Designing a nanobody against a Bradyrhizobium carrier domain

The surface this nanobody covers is a largely helical patch of a carrier domain-containing protein from Bradyrhizobium, with greasy side chains lying among polar and charged ones. All structures and effects on binding described here come from computation, not experiment.

Target sequence: MPPNTGQTLALVYGCLDEINDLRPPEEAIEKRPDVLLVGEGGSLDSLALTMLILNLERQASKMSGKEISLLDGRELEDNLARFATPAALAELVDEAVGA

Starting binder: QVQLVESGGGLAKPGGSLRLSCVATGTTFRLILPGWYRQAPGKDRELVAEIDIIGLTNYADSVKGRFTISRDDAKNAVYLQMSDLKSEDTAVYYCNIIFARKTPDTIEVYDYWGQGTRVTVSS

This is the structural model for those sequences.
């Protein structure tokens, strides 16, 4: 099992940068492993979350050479946990790439 | 080209149920944010329900606990189960779907509306 290094988290932060480029600076998502992205108090609306997920899938697919899906077969409760923070997302990407 | 085919509307009695369906044809694009809106005569179109790509739902206060939105991505479909119908639910219901297509370089996004299906709730 490959380690969850700064490389995957940096990929997530790169995708957040693309979102932040479309936002006023005062609404920018802080690039921290524990910032809340979804759920109560989360900083992403549905469209922004969707774009984040699709861009992560695109970038992870390029990096791994495989078609990566981050949404396959999950229930809502599991999705909230797995998409809640950049750290959780990085773990999810590592699992999808490693599978 | 992409078409949204709505069905399931019609006449219901108060307390009754209807199930609306919206199926996208002519595309292999992924459903991003399917939702249902409604417009009663003389009123503005309002959001009824939407469900995002991870399954988070948003409902109008007036329908919470009575309506349930769901999606079937394999069929490119979205559904609205309407229960405990009231006369104030009478409206034309419109399906709205945002689609996306991934390419190696970008994400393309498209916004489509159905032509509407009438729901009438009366004694």
């Amino acid at each position: 099992m490959p380690p969850n290094t700064g490389q995957t988290l940096a990929l997530v932060y790169g995708c957040l940068d693309e979102i932040n480029d479309l936002r006023p600076p005062e609404e920018a998502i802080e690039k921290r492993p524990d910032v809340l992205l979804v759920g109560e108090g989360g900083s992403l609306d549905s469209l922004a979350l969707t774009m984040l997920i699709l861009n992560l899938e695109r970038q992870a697919s390029k990096m791994s050479g495989k078609e990566i899906s981050l949404l396959d077969g999950r229930e809502l409760e599991d999705n909230l946990a797995r998409f809640a923070t950049p750290a959780a997302l990085a773990e999810l990407v590592d699992e999808a790439v490693g599978a | 080209q992409v078409q949204l085919v709505e069905s399931g509307g019609g006449l219901a009695k108060p307390g009754g149920s209807l199930r609306l369906s919206c199926v996208a044809t002519g595309t292999t694009f992924r459903l991003i944010l399917p939702g249902w809106y409604r417009q009663a005569p003389g009123k503005d179109r309002e959001l009824v329900a939407e469900i995002d790509i991870i399954g988070l739902t948003n409902y109008a206060d007036s329908v919470k606990g009575r309506f349930t939105i769901s999606r079937d991505d394999a069929k490119n479909a979205v559904y609205l189960q309407m229960s405990d119908l009231k006369s104030e639910d009478t409206a034309v219901y419109y399906c709205n779907i945002i689609f996306a297509r991934k390419t190696p370089d970008t994400i393309e996004v498209y916004d489509y509306w159905g032509q509407g299906t009438r729901v009438t709730v009366s004694s």

Residues are numbered sequentially along each chain, not by an antibody scheme. The binder makes contact through its three variable loops, CDR1, CDR2 and CDR3. Each candidate changes the current lead, initially the starting binder, and is compared with it.

Does the Ile32→Ala/Leu33→Val/Ile53→Arg/Ile54→Leu candidate retain less predicted affinity than the current lead? Result: Yes, less. In the lead, CDR1's Ile32 and Leu33 rest on target Thr50 and Ser46, while CDR2's Ile53 and Ile54 cover a patch including target Leu49, Leu71 and Phe83. The candidate cannot be placed reliably. Shrinking two side chains and bringing a charge to greasy surface are both plausible causes.

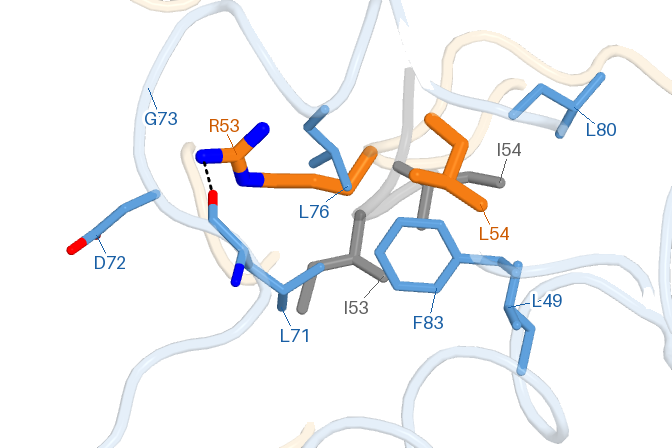
Ile53→Arg and Ile54→Leu near target Leu49, Leu71 and Phe83, with old side chains gray, new ones orange and target residues blue. Here and below, any dashes link polar atoms that lie close in one sampled model; the description keeps to bonds found in a majority of the models.

Does Arg30→Trp/Asp52→Asn/Lys102→Tyr/Thr103→Glu leave predicted binding better or worse? Result: Neither; it looks about equal. Arg30 in CDR1 and Lys102 in CDR3 give up their salt bridges to target Glu57, position 52 in CDR2 loses its hydrogen bond to target Ser46, and the binder shifts. Trp30 now lies against target Leu54, and Tyr102 hydrogen-bonds to target Glu18, perhaps compensating. Glu103 finds no lasting partner.

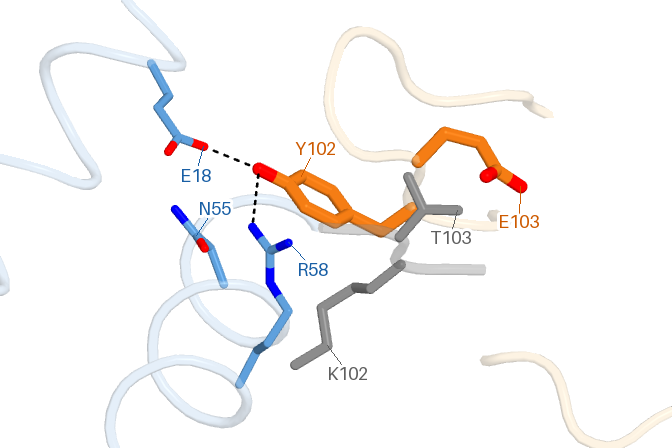
Lys102→Tyr and Thr103→Glu with target Glu18, Asn55 and Arg58, the old binder overlaid on the new pose.

With Pro104→Phe/Val109→Leu, is modelled binding tightened or loosened? Result: Seemingly neither. In CDR3, Phe104 keeps the backbone hydrogen bond to target Arg58 and adds both a backbone bond and side-chain contact with target Lys62. Leu109 sits on target Met51, as valine did. The extra contact brings no clear benefit.

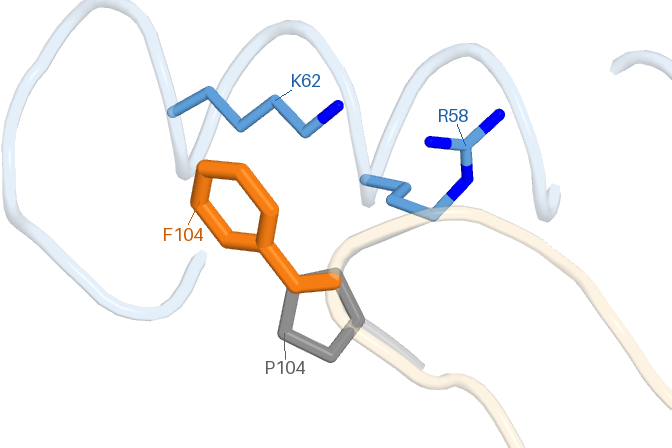
Pro104→Phe beside target Arg58 and Lys62.

With Arg30→Lys/Leu56→Gln/Thr103→Leu/Pro104→Phe, is the binder expected to become less sticky toward the target? Result: No, about equally sticky. Lys30 preserves the positive charge and the salt bridge to target Glu57. Gln56, in CDR2, stays against target Leu80 and hydrogen-bonds to the backbone of target Gly39. Leu103 and Phe104 only graze target Arg58, and the backbone bond from position 104 is lost, so gains and losses may cancel.

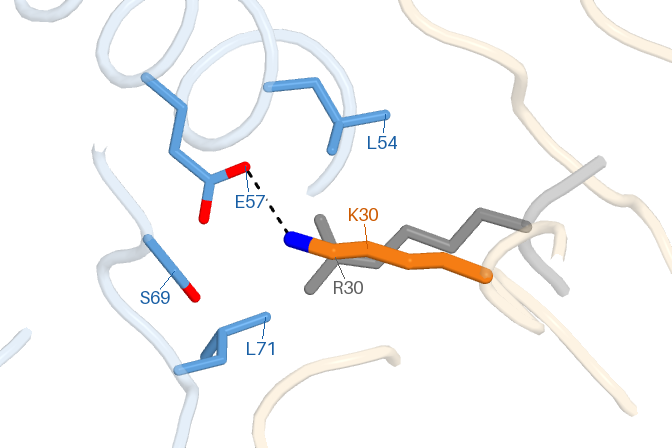
Arg30→Lys near target Leu54 and Glu57.

Is Lys102→Thr/Pro104→Leu predicted to be harmful or helpful? Result: Neither, apparently. Thr102 trades lysine's contacts with target Leu54 and Glu57 for one with target Arg58, while Leu104 keeps the backbone bond to that arginine. The salt bridge from position 102 seems dispensable.

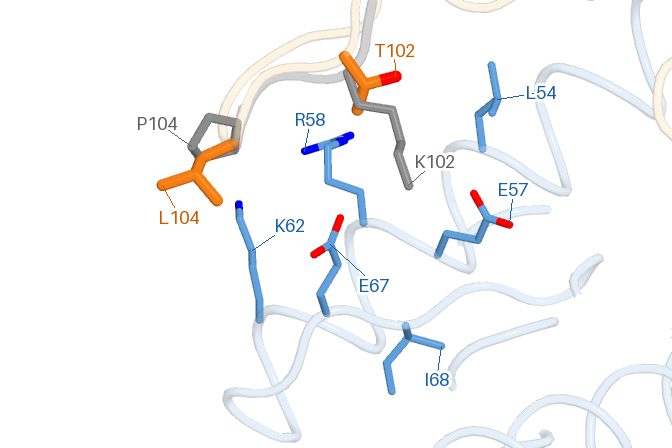
Lys102→Thr and Pro104→Leu near target Leu54, Glu57 and Arg58.

How does Lys102→Thr/Thr103→Leu/Pro104→Phe/Val109→Leu alter the computed interaction? Result: It is enhanced, and this candidate becomes the lead. Thr102 leans on target Arg58, which Leu103 only brushes. Phe104 keeps its backbone bond there and lies against target Lys62, whose long aliphatic stem can suit an aromatic ring. Leu109 stays on target Met51, and the binder's Ile107 reaches target Asn55. Each change has already appeared in a neutral candidate, so the benefit may depend on the combination.

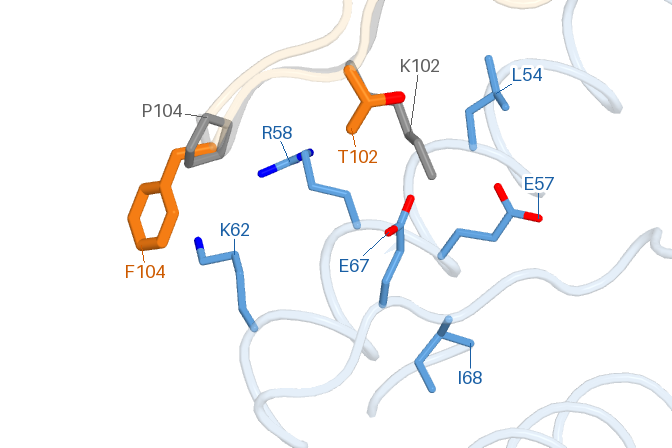
Lys102→Thr and Pro104→Phe near target Glu57, Arg58 and Lys62.

Does the Arg30→Ser/Ile54→Arg/Leu56→Phe/Asp105→Leu candidate retain less predicted affinity than the current lead? Result: Yes, far less, and no dependable bound structure emerges. Serine cannot reproduce Arg30's salt bridge to target Glu57, and arginine puts a charge where Ile54 meets target Leu49 and Phe83. Either could be costly, but the changes at Leu56, on target Leu76 and Leu80, and at CDR3's Asp105, near target Arg58, cannot be excluded.

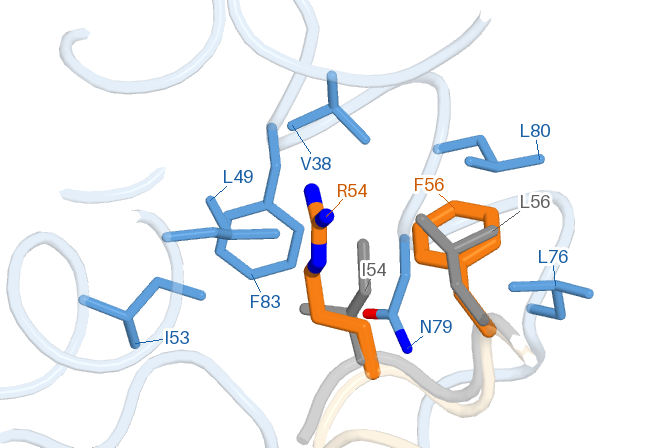
Ile54→Arg and Leu56→Phe overlaid on the earlier pose, near target Leu49, Leu80 and Phe83.

Does Ile107→Val leave modelled binding better or worse? Result: Neither; it looks about equal. This CDR3 side chain, now shorter by a methyl group, lets go of target Asn55 but still covers target Met51 and Leu54. Those hydrophobic contacts are probably the ones that matter.

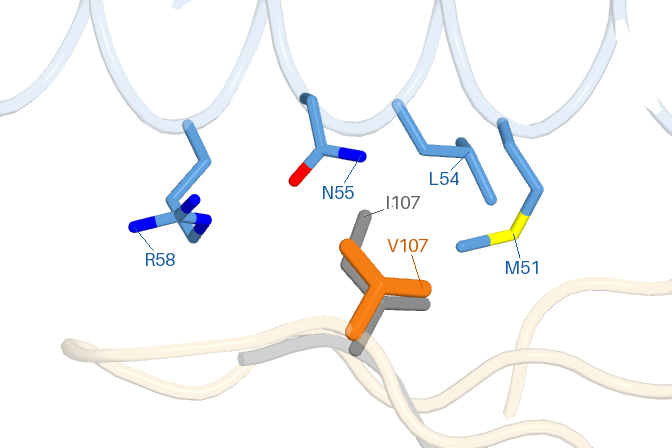
Ile107→Val beside target Met51, Leu54 and Asn55.

With Ile32→Val/Asp52→Asn, is predicted binding tightened or loosened? Result: Tightened, by the look of it, and both changes are carried forward. Val32 keeps its contact with target Thr50 while withdrawing from target Leu54. Asn52 hydrogen-bonds to target Ser46, which the lead's aspartate merely rests against. A neutral amide may be easier to bury than a charge, though this pair does not separate the two effects.

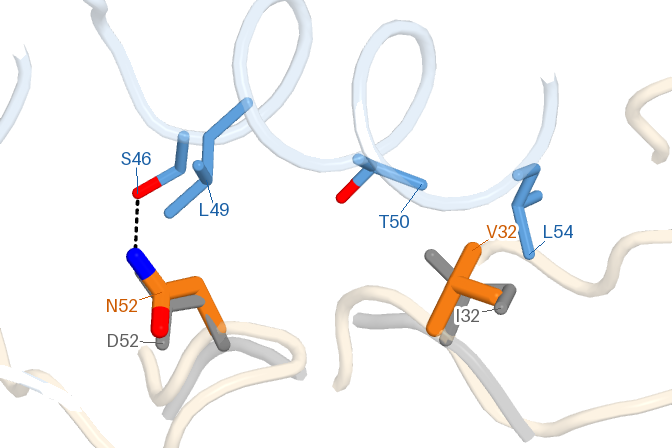
Ile32→Val and Asp52→Asn near target Ser46, Thr50 and Leu54.

With Ile53→Val/Gly55→Leu/Leu56→Pro/Ile107→Leu, is the binder expected to become less sticky? Result: Yes, much less sticky, and its position on the target is uncertain. In the lead, Ile53 fits against target Thr50 and Leu71, Gly55 and Leu56 skim target Leu76, and Ile107 covers target Met51 and Leu54. Replacing a flexible glycine and adding a rigid proline next door may distort CDR2, although the other changes could contribute.

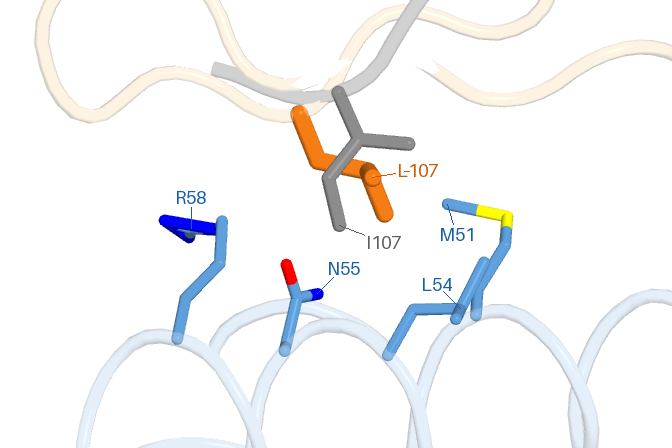
Ile107→Leu beside target Met51, Leu54 and Asn55.

Is Asp105→Asn predicted to be harmful or helpful? Result: Neither, apparently. Aspartate makes only glancing contact with target Arg58, and asparagine is similarly loose against target Arg58 and Lys62. Despite these positive neighbors, the negative charge seems to contribute little.

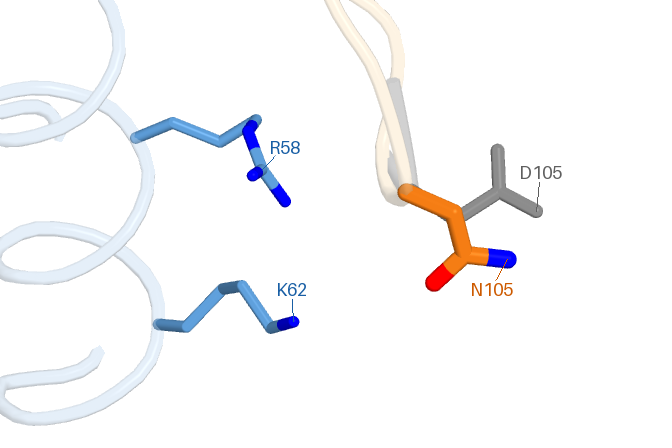
Asp105→Asn near target Arg58 and Lys62.

How does Leu56→Phe alter the computed interaction? Result: It is diminished. Leucine lightly touches target Leu76 and Leu80, whereas phenylalanine presses against target Val38 and Leu80. That added hydrophobic contact does not explain the loss; the ring may simply be too bulky for this edge of CDR2.

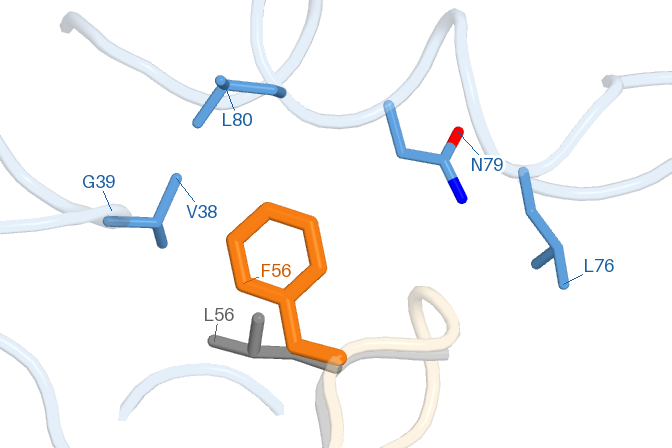
Leu56→Phe near target Val38, Leu76 and Leu80.

Does the Leu103→Thr/Ile107→Val candidate retain less predicted affinity than the current lead? Result: No, it holds more and becomes the lead. The restored Thr103 is as peripheral to target Arg58 as leucine was, and Val107 keeps target Met51, Leu54 and Asn55. The gains lie elsewhere: the binder's Asp105 forms a backbone bond to target Arg58, and its Ile53 reaches target Leu49 and the target's own Ile53. The binder may be seating more snugly. Val107 alone was neutral in an earlier lead, so neither change can be credited separately.

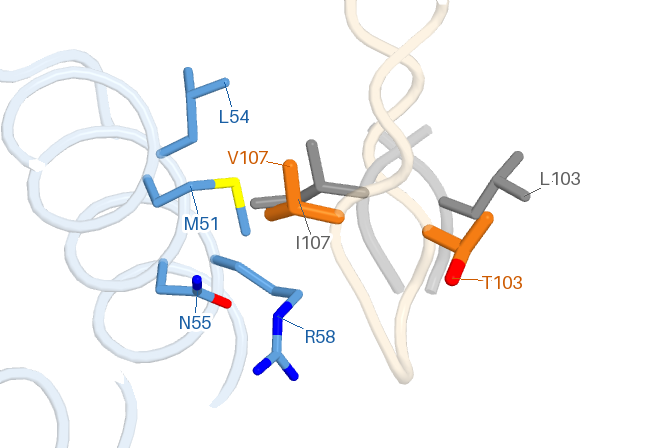
Leu103→Thr and Ile107→Val near target Met51, Leu54, Asn55 and Arg58.

Does Thr57→Lys leave modelled binding better or worse? Result: Better, and the lysine is kept. Neither residue at this CDR2 position touches the target consistently, and the binder's Asn52 and Ile54 actually ease away from target Ser46 and Asn79, respectively. The contacts leave this gain unexplained.

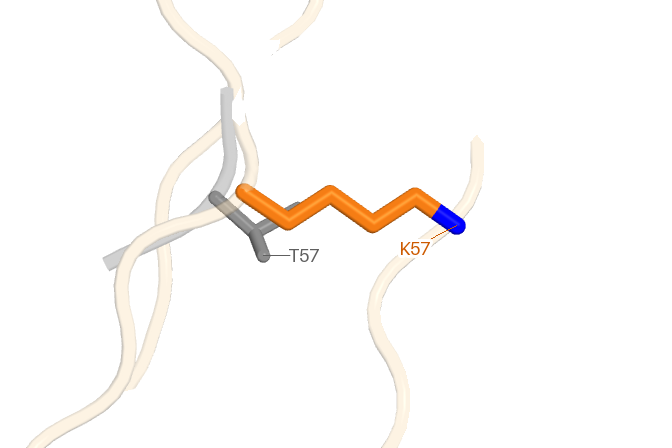
Thr57→Lys, with no target residue near enough to be drawn.

With Leu33→Lys/Ile53→Asn/Leu56→Pro/Leu109→Val, is predicted binding tightened or loosened? Result: Greatly loosened, by the look of it, with no trustworthy placement of the binder. The lead's Ile53 nestles among target Leu49, Thr50, Ile53, Leu54 and Leu71, a poor setting for polar asparagine. The other changes bring a charge beside target Ser46, a proline near target Leu80 and a shorter side chain to target Met51, so the blame may be shared.

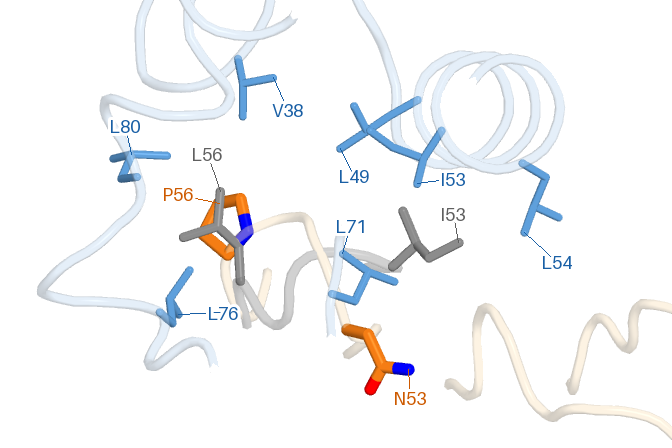
Ile53→Asn and Leu56→Pro overlaid on the earlier pose, near target Leu49, Ile53, Leu71 and Leu80.

With Arg30→Lys/Leu33→Arg/Glu50→Phe/Gly55→Met, is the binder expected to become less sticky? Result: Yes, far less sticky. Lys30 touches target Leu54 but misses the salt bridge to target Glu57, which it made in an earlier candidate. Arg33 loses leucine's hold on target Ser46, and Phe50, in CDR2, rests on that serine without glutamate's hydrogen bond. New contacts, including Met55 with target Leu76 and a bond from Asn52 to target Ser46, apparently fail to compensate.

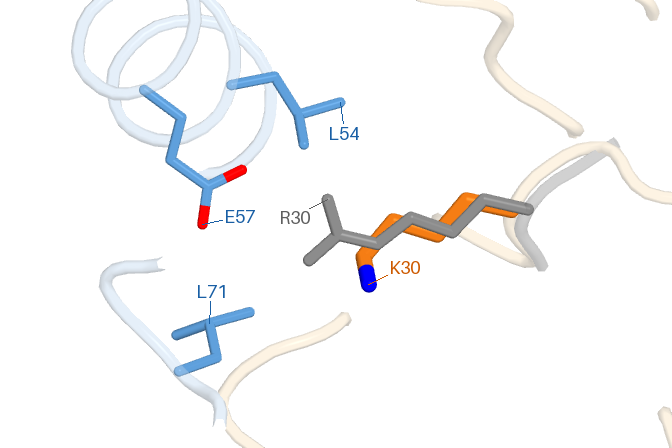
Arg30→Lys near target Leu54, Glu57 and Leu71.

Is Val32→Ile predicted to be harmful or helpful? Result: Harmful, apparently. Both side chains sit on target Thr50, so the contacts offer no reason, though the extra methyl group may crowd the fit. This isolated reversal suggests that valine contributed to the earlier gain from Ile32→Val/Asp52→Asn.

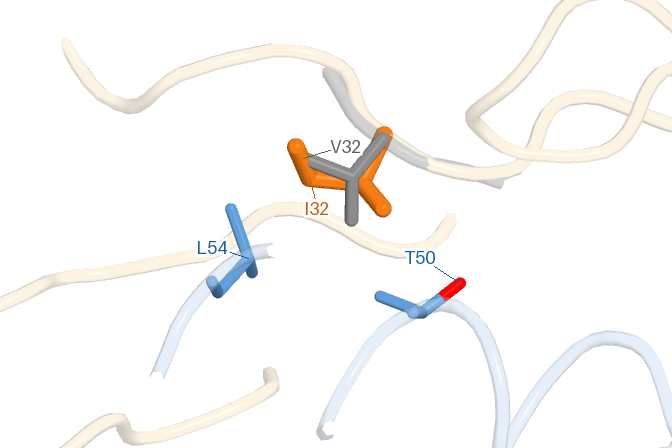
Val32→Ile beside target Thr50 and Leu54.

The best design overall carries Ile32→Val/Asp52→Asn/Thr57→Lys/Lys102→Thr/Pro104→Phe/Ile107→Val/Val109→Leu. It is predicted to bind far better than the starting binder, with a confidently modelled interface.

Final sequence: QVQLVESGGGLAKPGGSLRLSCVATGTTFRLVLPGWYRQAPGKDRELVAEINIIGLKNYADSVKGRFTISRDDAKNAVYLQMSDLKSEDTAVYYCNIIFARTTFDTVELYDYWGQGTRVTVSS

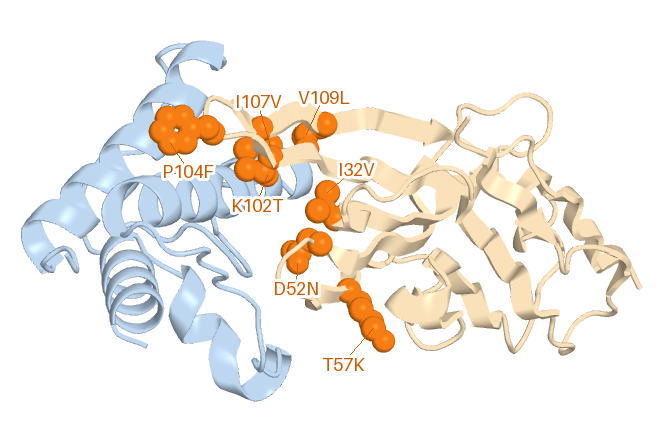
The final complex, with the target pale blue, the binder pale orange and side chains that differ from the start as orange spheres.

The predictions favor aliphatic side chains over the target's greasy center. Binder Ile53 and Ile54 cover target Leu49, Ile53, Leu71 and Phe83, while binder Val107 and Leu109 cover target Met51 and, through the valine, Leu54. Modest size suits the flanks: valine at binder position 32 against target Thr50, and leucine at 56 against target Leu80.

Around that center, the favored design pairs Arg30 with target Glu57, and meets target Ser46 with Leu33 and a hydrogen bond from Glu50, with neutral Asn52 nearby. Its CDR3 offers Thr102 and backbone bonds to target Arg58, and Phe104 to target Lys62. Lys57 helps without evident contact.

The predictions argue against isoleucine at binder position 32 and phenylalanine at 56, each tested alone. They also disfavor charges at 33, 53 or 54, asparagine at 53, replacing Gly55 and proline at 56, although these were tried only alongside other changes.